# A helical minibinder at the surface of the FliS chaperone

## The starting design

The starting design was a 66-residue minibinder that laid two helices against a largely helical face of its target, the flagellar export chaperone FliS from Microbacteriaceae. All structures and binding outcomes described here were calculated rather than measured.

Target sequence: MPTAAQTYRDNAILSASPSRLLTMLYDRLLLDLNTAKDALDAGDLAVADYRLTHAVDILSALAGSLRLDVWNAAESLLGLYIYVSNALIHCRVTRDVTLVIEAVALLEPLRQAWHQAADSLSAGTSWEVDAADDNSEVVAIA

Starting design: MPKLSGHERLFRFAQAAVEVAEEVEENGLEDELSPEERESVRIGVRAYRQLMRTLDAFDRRRGRRR

In silico complex, binder last:
């Protein structure tokens, strides 16, 4: 029977590469949103529209990658992605920068959390060369 | 193994960090983890709490708007 510590270590092995893609997408998403905010403030509607459209494309990719049947928070996260995507689409019509400000406020804490989880995962994988031997030690703990 | 999204992998990893932290606290097992593992668990717990706090706040706001 696996302990929580053993499960934690096993997940570290399986998670490294997809985790980097997620954090990279979030970094680009927030860059697009902050650039769009600055563009709206400056009246540069062409830049704002380009960045908002790209941000919506990233949100679509993020939403499409969710597995709703495998974890209970996924539905809440999907709802947030849909909400933000709709707000950005409306922002292109209304030019209401507060919709972008709200999107940043919702997404930045998530970006930070994903980076923290990925940092935690990277710390775990730095010692993965002997993962099989470490799993034997976990059995001894129990 | 089926391909899992980065969301699922990071969420499961952060959730596992919480479970490890609870087990360590309940059983006094801090010495069973290396310094790197303890730091990894601490960061993962912080990540999990921030994810859940953000999603819970958003859900409450959606409920109020209905």
């Amino acid at each position: 029977m696996p302990t929580a510590a053993q499960t934690y270590r096993d997940n570290a092995i399986l998670s490294a590469s997809p985790s980097r893609l997620l954090t990279m997408l979030y970094d680009r998403l927030l860059l697009d949103l902050n650039t769009a905010k600055d563009a709206l403030d400056a009246g540069d509607l062409a830049v704002a529209d380009y960045r908002l459209t790209h941000a919506v494309d990233i949100l679509s990719a993020l939403a499409g990658s969710l597995r709703l049947d495998v974890w209970n928070a996924a539905e809440s996260l999907l709802g947030l992605y849909i909400y933000v995507s709709n707000a950005l689409i409306h922002c292109r019509v209304t030019r209401d920068v507060t919709l972008v400000i709200e999107a940043v406020a919702l997404l930045e804490p998530l970006r930070q959390a994903w980076h923290q989880a990925a940092d935690s995962l990277s710390a775990g994988t730095s010692w993965e060369v002997d993962a099989a031997d470490d799993n034997s030690e976990v059995v001894a703990i129990a | 193994m089926p391909k899992l999204s980065g969301h699922e992998r990071l969420f499961r990893f952060a959730q596992a960090a919480v479970e490890v932290a609870e087990e360590v606290e309940e059983n006094g097992l801090e010495d069973e983890l290396s310094p790197e593992e303890r730091e990894s668990v601490r960061i993962g717990v912080r990540a999990y709490r921030q994810l859940m706090r953000t999603l819970d706040a958003f859900d409450r706001r959606r409920g109020r708007r209905r």

On the binder's first helix, His7 sat among the target's Leu22, Leu62, Leu66, Trp71, Leu77 and Trp114 and hydrogen-bonded to Ser65 and Tyr81. Nearby, binder Leu10 lay against target Ser19, Trp114, Ala117 and Ala118. The second helix ran from the target's Ser120 to a patch formed by Gly79, Leu80, Tyr83 and Leu106, which binder Phe58 covered.

Each candidate was made from, and compared with, the best design so far, called the template. Swaps always refer to binder positions.

## Helix 1 and its neighbours on helix 2

E8S+A47I produced much weaker predicted binding. Binder Glu8 had rested on target Val70 and Trp71, which serine only grazed. Ile47 added contact with target Ala113, but binder Ser40 lost its hydrogen bonds to target Ser120. The branched side chain may have pushed the helices apart, although the shortened residue 8 could also have been responsible.

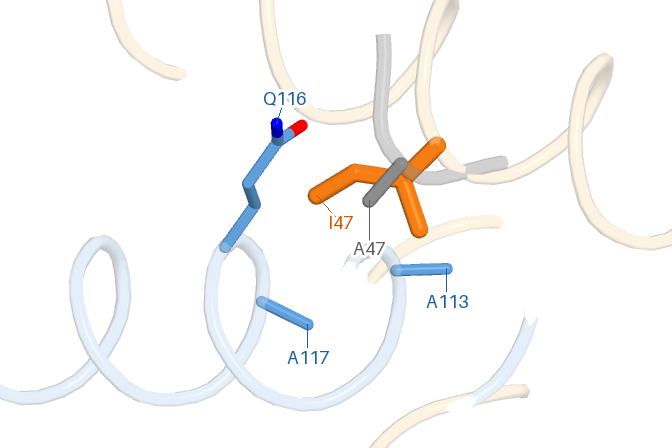
A47I beside target Ala113, Gln116 and Ala117, with the old side chain in gray, the new one in orange and target residues in blue. Here and below, any dashes link polar atoms that lie close in one sampled model; the description keeps to bonds found in a majority of the models.

The modelled grip of the R9M+F13Y variant neither tightened nor loosened, so the template stayed. Met9 gave up arginine's hydrogen bond to the backbone of target Leu14 but still lay along Ser15 and Pro18. Tyr13 kept the target's Ser120 and Leu121 while leaving Tyr8, Asn11 and Ala12. Unless the swaps offset each other, the lost contacts contributed little.

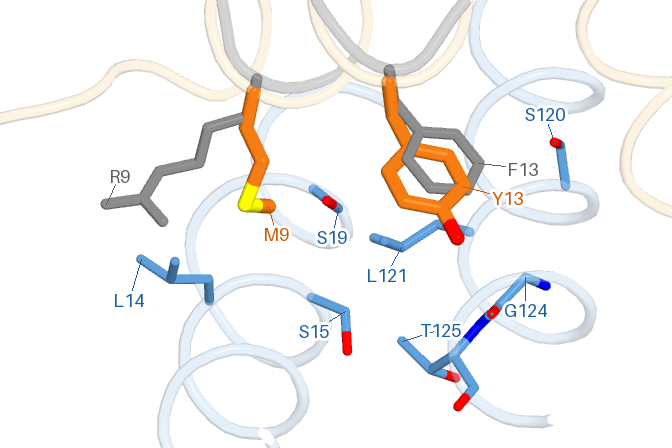
R9M and F13Y, with target Leu14, Ser15, Ser120 and Leu121.

The R9Q+L55V form was predicted to perform worse than the template. Gln9 retained only target Pro18, and Val55, shorter than leucine, reached target Ser76 but no longer Leu77. Binder His7 also lost Leu77, and Phe11 lost target Ala73, suggesting looser packing where the two binder helices met the target.

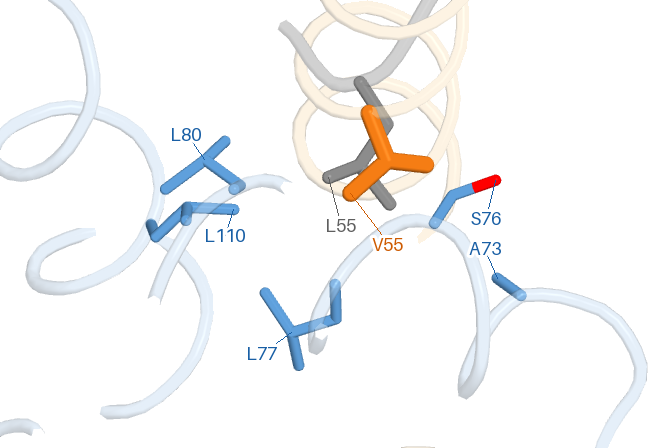
L55V near target Ala73, Ser76 and Leu77.

Under E8Q+L10V, the computed interaction was disfavoured. Gln8 exchanged target Val70 for Arg67 and carried no charge to attract it. Val10 fell short of target Ala118, so it plausibly underfilled the hollow that leucine had occupied.

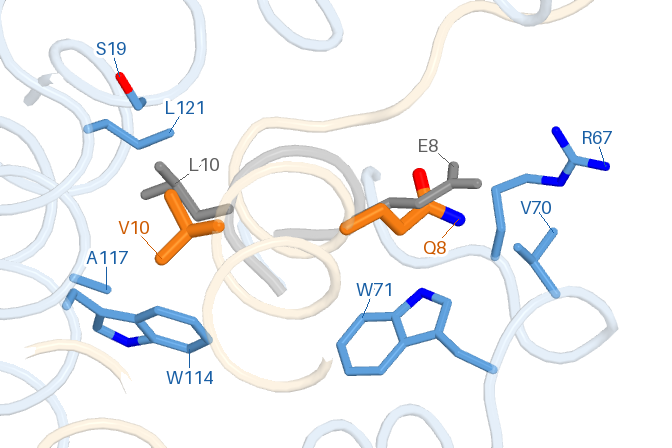
E8Q and L10V, with target Arg67, Val70, Trp71, Trp114 and Ala117.

Introducing R9V+E32F lowered the predicted affinity. Val9 lost the backbone hydrogen bond and only brushed target Pro18, while binder Glu8 slipped off target Trp71. Phe32, in a loop, found no lasting partner. Valine may have been too short to cover the proline, though its effect was not isolated.

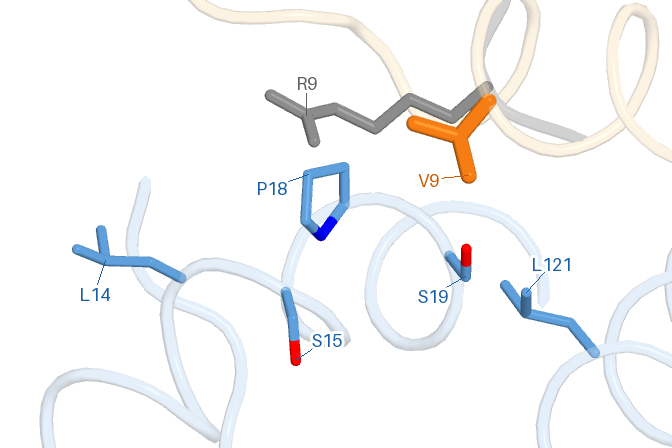
R9V beside target Pro18, Ser19 and Leu121.

In the model, R9L+E37K moved binding upward, and this candidate became the template. Leu9 offered a nonpolar surface to target Pro18. Lys37 lay against target Trp127, replacing a glutamate that had paired with the target's own Arg9. The gain came despite losing that salt bridge and another between binder Arg61 and target Glu102, so neither appeared essential.

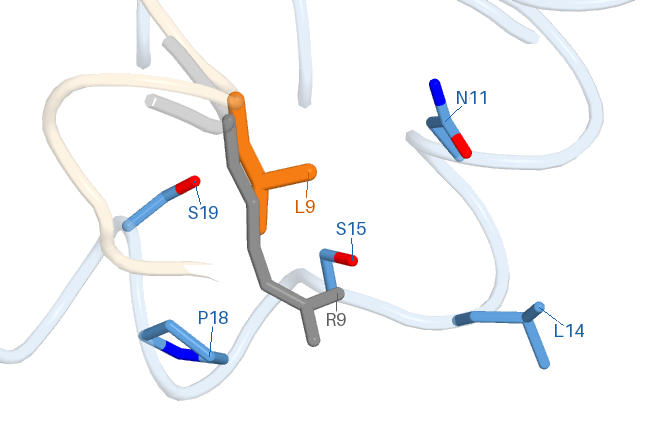
R9L near target Leu14, Ser15 and Pro18.

## The hydrophobic patches and their margins

L10S+F58Y gave far weaker predicted binding. Small, polar Ser10 kept only target Trp114 of leucine's partners. Tyr58 gained a hydrogen bond to the backbone of target Gly79 but lost Leu106. Both swaps put a hydroxyl into largely nonpolar surroundings, and the new bond apparently could not repay the lost packing.

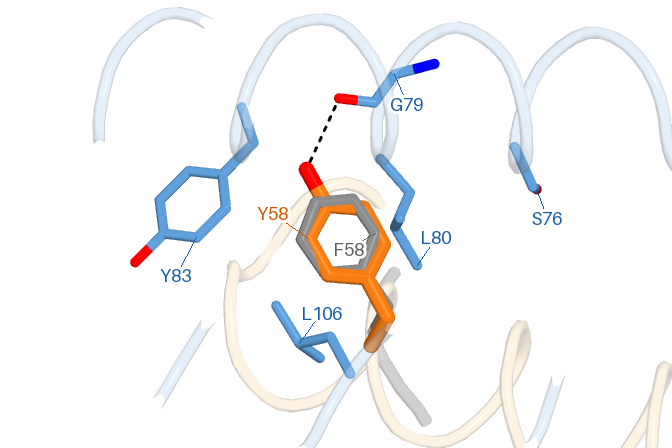
F58Y among target Gly79, Leu80, Tyr83 and Leu106.

With L4M+F13E, the modelled grip tightened, and both swaps were carried forward. Residue 4 barely reached target Pro18 in either form. Phe13 had by then been lying on target Ser120, Leu121 and Trp127, whereas Glu13 kept only Leu121. These contacts did not explain the gain, but an aromatic ring was evidently dispensable there.

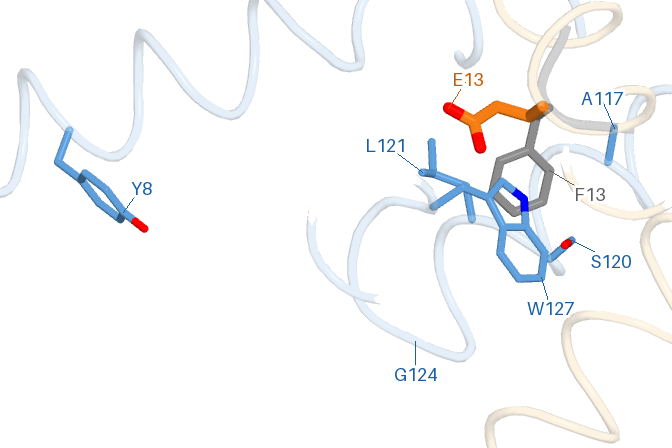
F13E near target Ser120, Leu121 and Trp127.

The L10I+E32R form was computed to perform far worse than the template. Arg32, like the glutamate before it, stayed clear of the target. Ile10 lost target Ala118, as valine had, and binder Arg46 and Arg62 came away from target Gln116 and Tyr83, respectively. Isoleucine matches leucine in size but branches nearer the backbone, so shape probably mattered as well as hydrophobicity.

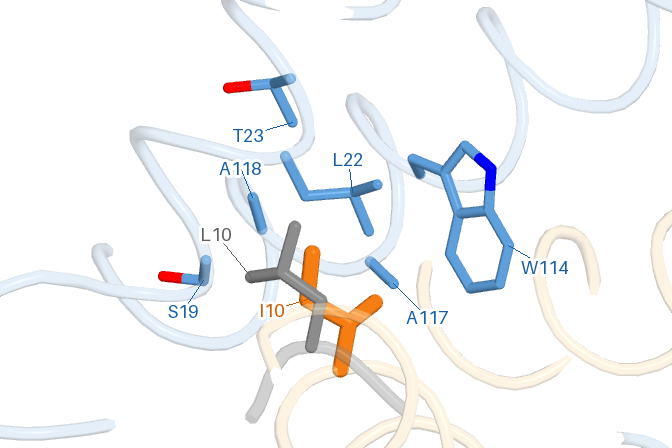
L10I among target Ser19, Trp114, Ala117 and Ala118.

G6E+V20A was predicted to disfavour the interaction. Residue 20 had no lasting target contact before or after. Glu6 reached into a space that glycine had left open and hydrogen-bonded to the target backbone from Ser19 to Leu22, while binder Glu8 lost target Arg67. Burying a charge may have cost more than those bonds returned.

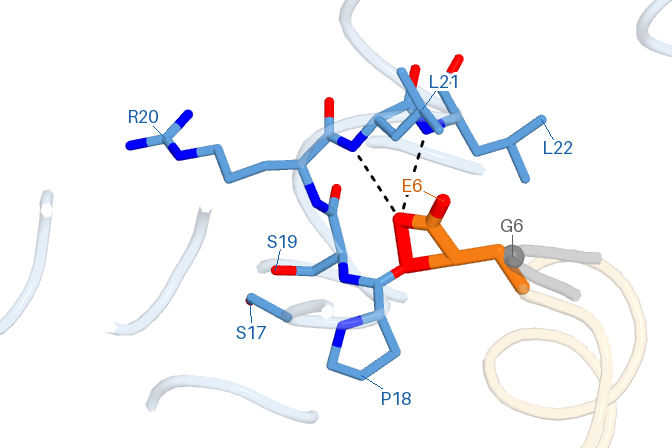
G6E against the target stretch from Ser17 to Leu22.

Introducing V41L+L51W reduced the expected affinity. Residue 41 remained away from the target. Trp51 added target Leu110 and Ala117 to leucine's partners, Ala113 and Trp114, but the binder shifted position, suggesting that the indole was too large for the original fit.

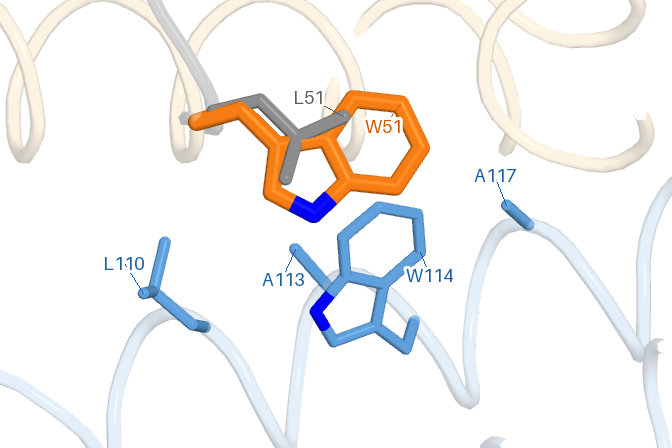
L51W with target Leu110, Ala113, Trp114 and Ala117.

After S40I+F58H, modelled binding moved sharply downward. Ile40 touched target Ser120 and Ala123, but the hydrogen bond from this position's backbone to Ser120 disappeared. His58, smaller and more polar than phenylalanine, lost target Gly79 and Leu106. Either change could have weakened the seating of helix 2.

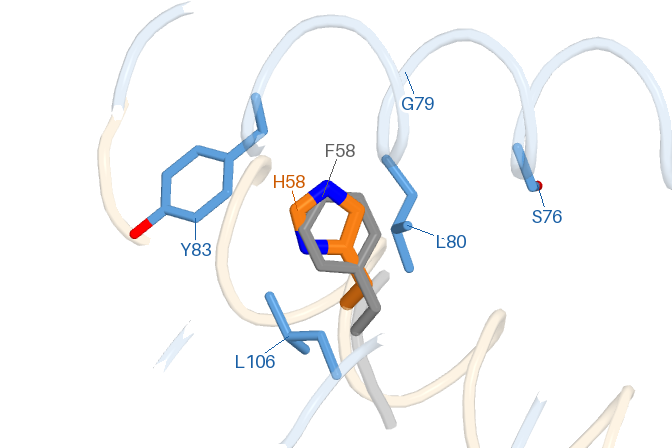
F58H near target Leu80, Tyr83 and Leu106.

F58L+R64H yielded much weaker predicted binding. Residue 64 stayed off the target, while Leu58 retained only target Leu80. Binder Leu55 and Ala47 also lost target Ser76 and Ala113, respectively. Hydrophobicity alone seemed insufficient at position 58, where the patch apparently needed a broad, flat ring.

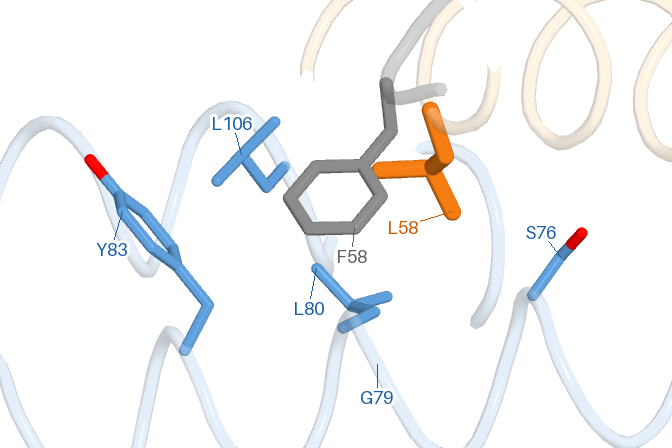
F58L near target Gly79, Leu80, Tyr83 and Leu106.

## The loops, termini and helix ends

The computed grip of the E32Q+R64Q variant was essentially unchanged, and the template was retained. Neither position held the target before or after. This tolerance suggested that the earlier losses involving positions 32 and 64 owed more to the accompanying swaps, although different side chains had been used there.

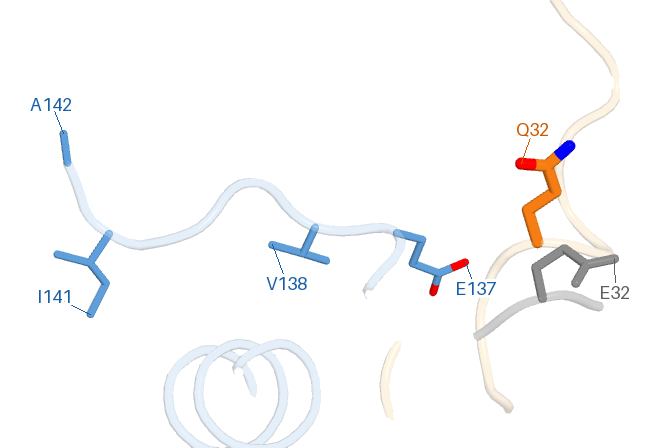
E32Q with target Glu137, Val138, Ile141 and Ala142.

The L10W+R62F form was predicted to perform far below the template. Phe62 met target Tyr83 as arginine had. Trp10 hydrogen-bonded to the backbone of target Ala113 but left Ser19 and Ala118, and helix 2 lost contacts with target Pro109, Gln116 and Ala117. The bulky ring probably acted as a wedge.

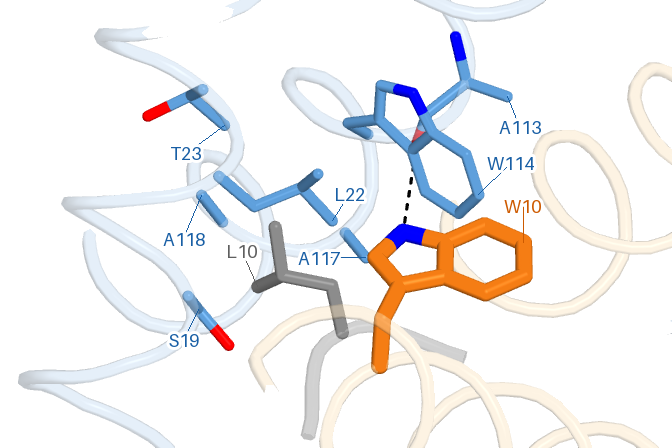
L10W among target Ser19, Ala113, Trp114, Ala117 and Ala118.

Under S5G+H7Y, the modelled interaction was less favourable. Gly5 gave up a faint contact with target Ser65. Tyr7 kept histidine's hydrophobic neighbours and its hydrogen bond to target Tyr81, but bonded to the Leu62 backbone in place of Ser65. The smaller imidazole may have suited this site better, or glycine may have loosened the start of the helix.

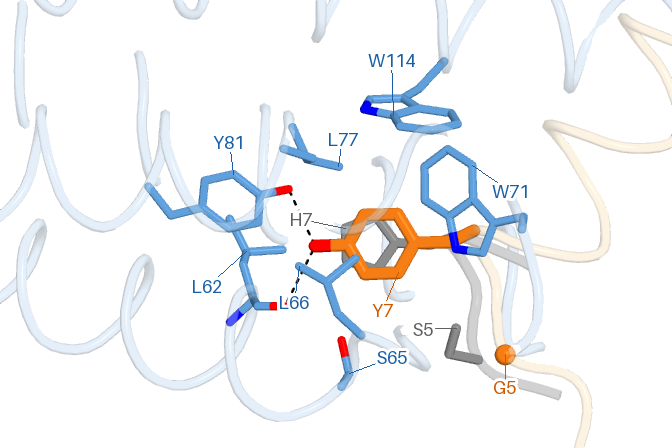
S5G and H7Y, with target Leu62, Ser65, Trp71 and Tyr81.

Introducing M1S+R62H raised the predicted affinity, and this candidate replaced the template. Residue 1 had no stable target contact in either form, and His62 lay on target Tyr83 as arginine had. A ring may have suited the tyrosine, but the contacts did not reveal the source of the gain.

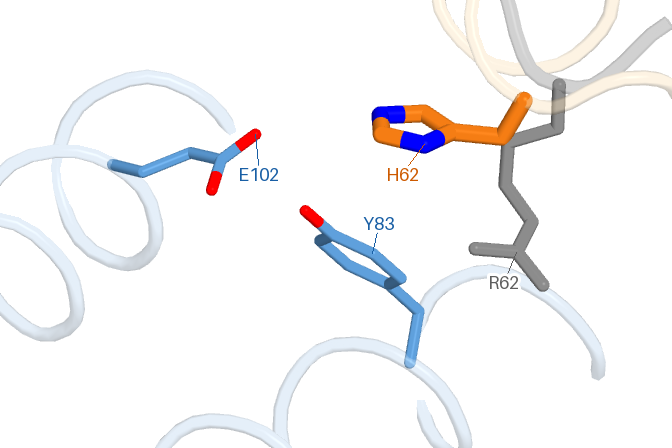
R62H with target Tyr83 and Glu102.

## The assembled interface

The best design carried M1S+L4M+R9L+F13E+E37K+R62H. It was predicted to bind far better than the starting design, with a confidently modelled interface.

Final design: SPKMSGHELLFREAQAAVEVAEEVEENGLEDELSPEKRESVRIGVRAYRQLMRTLDAFDRRHGRRR

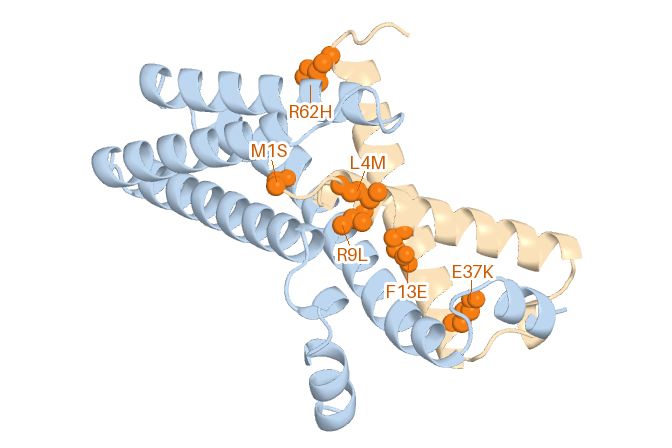
The final complex, with the target in pale blue, the binder in pale orange and side chains that differ from the start as orange spheres.

The original hydrophobic contacts largely survived. Around them, binder Glu8 and Lys37 now formed salt bridges with target Arg67 and Glu128, respectively, and Glu13 hydrogen-bonded to target Ser120.

## What FliS asks of a binder

Because swaps came in pairs, preferences at single positions remained inferences. The predictions most consistently favoured leucine at binder position 10, reaching target Ala118 beside Trp114, and phenylalanine at 58, spanning target Gly79, Leu80, Tyr83 and Leu106. Every candidate that replaced either residue lost contact with Ala118 or Leu106, respectively, and fared worse.

They also favoured His7 for its combined packing and hydrogen bonding, leucines at 51 and 55, a small Ala47, and Ser40 bonded to target Ser120. At the margins, the preferred combination was Leu9 over target Pro18, His62 on target Tyr83, and the charged Glu8, Glu13 and Lys37.

The predictions argued against extra bulk at positions 6, 10, 47 and 51, shorter or β-branched replacements for the interface leucines, and polar groups at 10 or 58. New hydrogen bonds did not rescue candidates that disturbed the close nonpolar fit.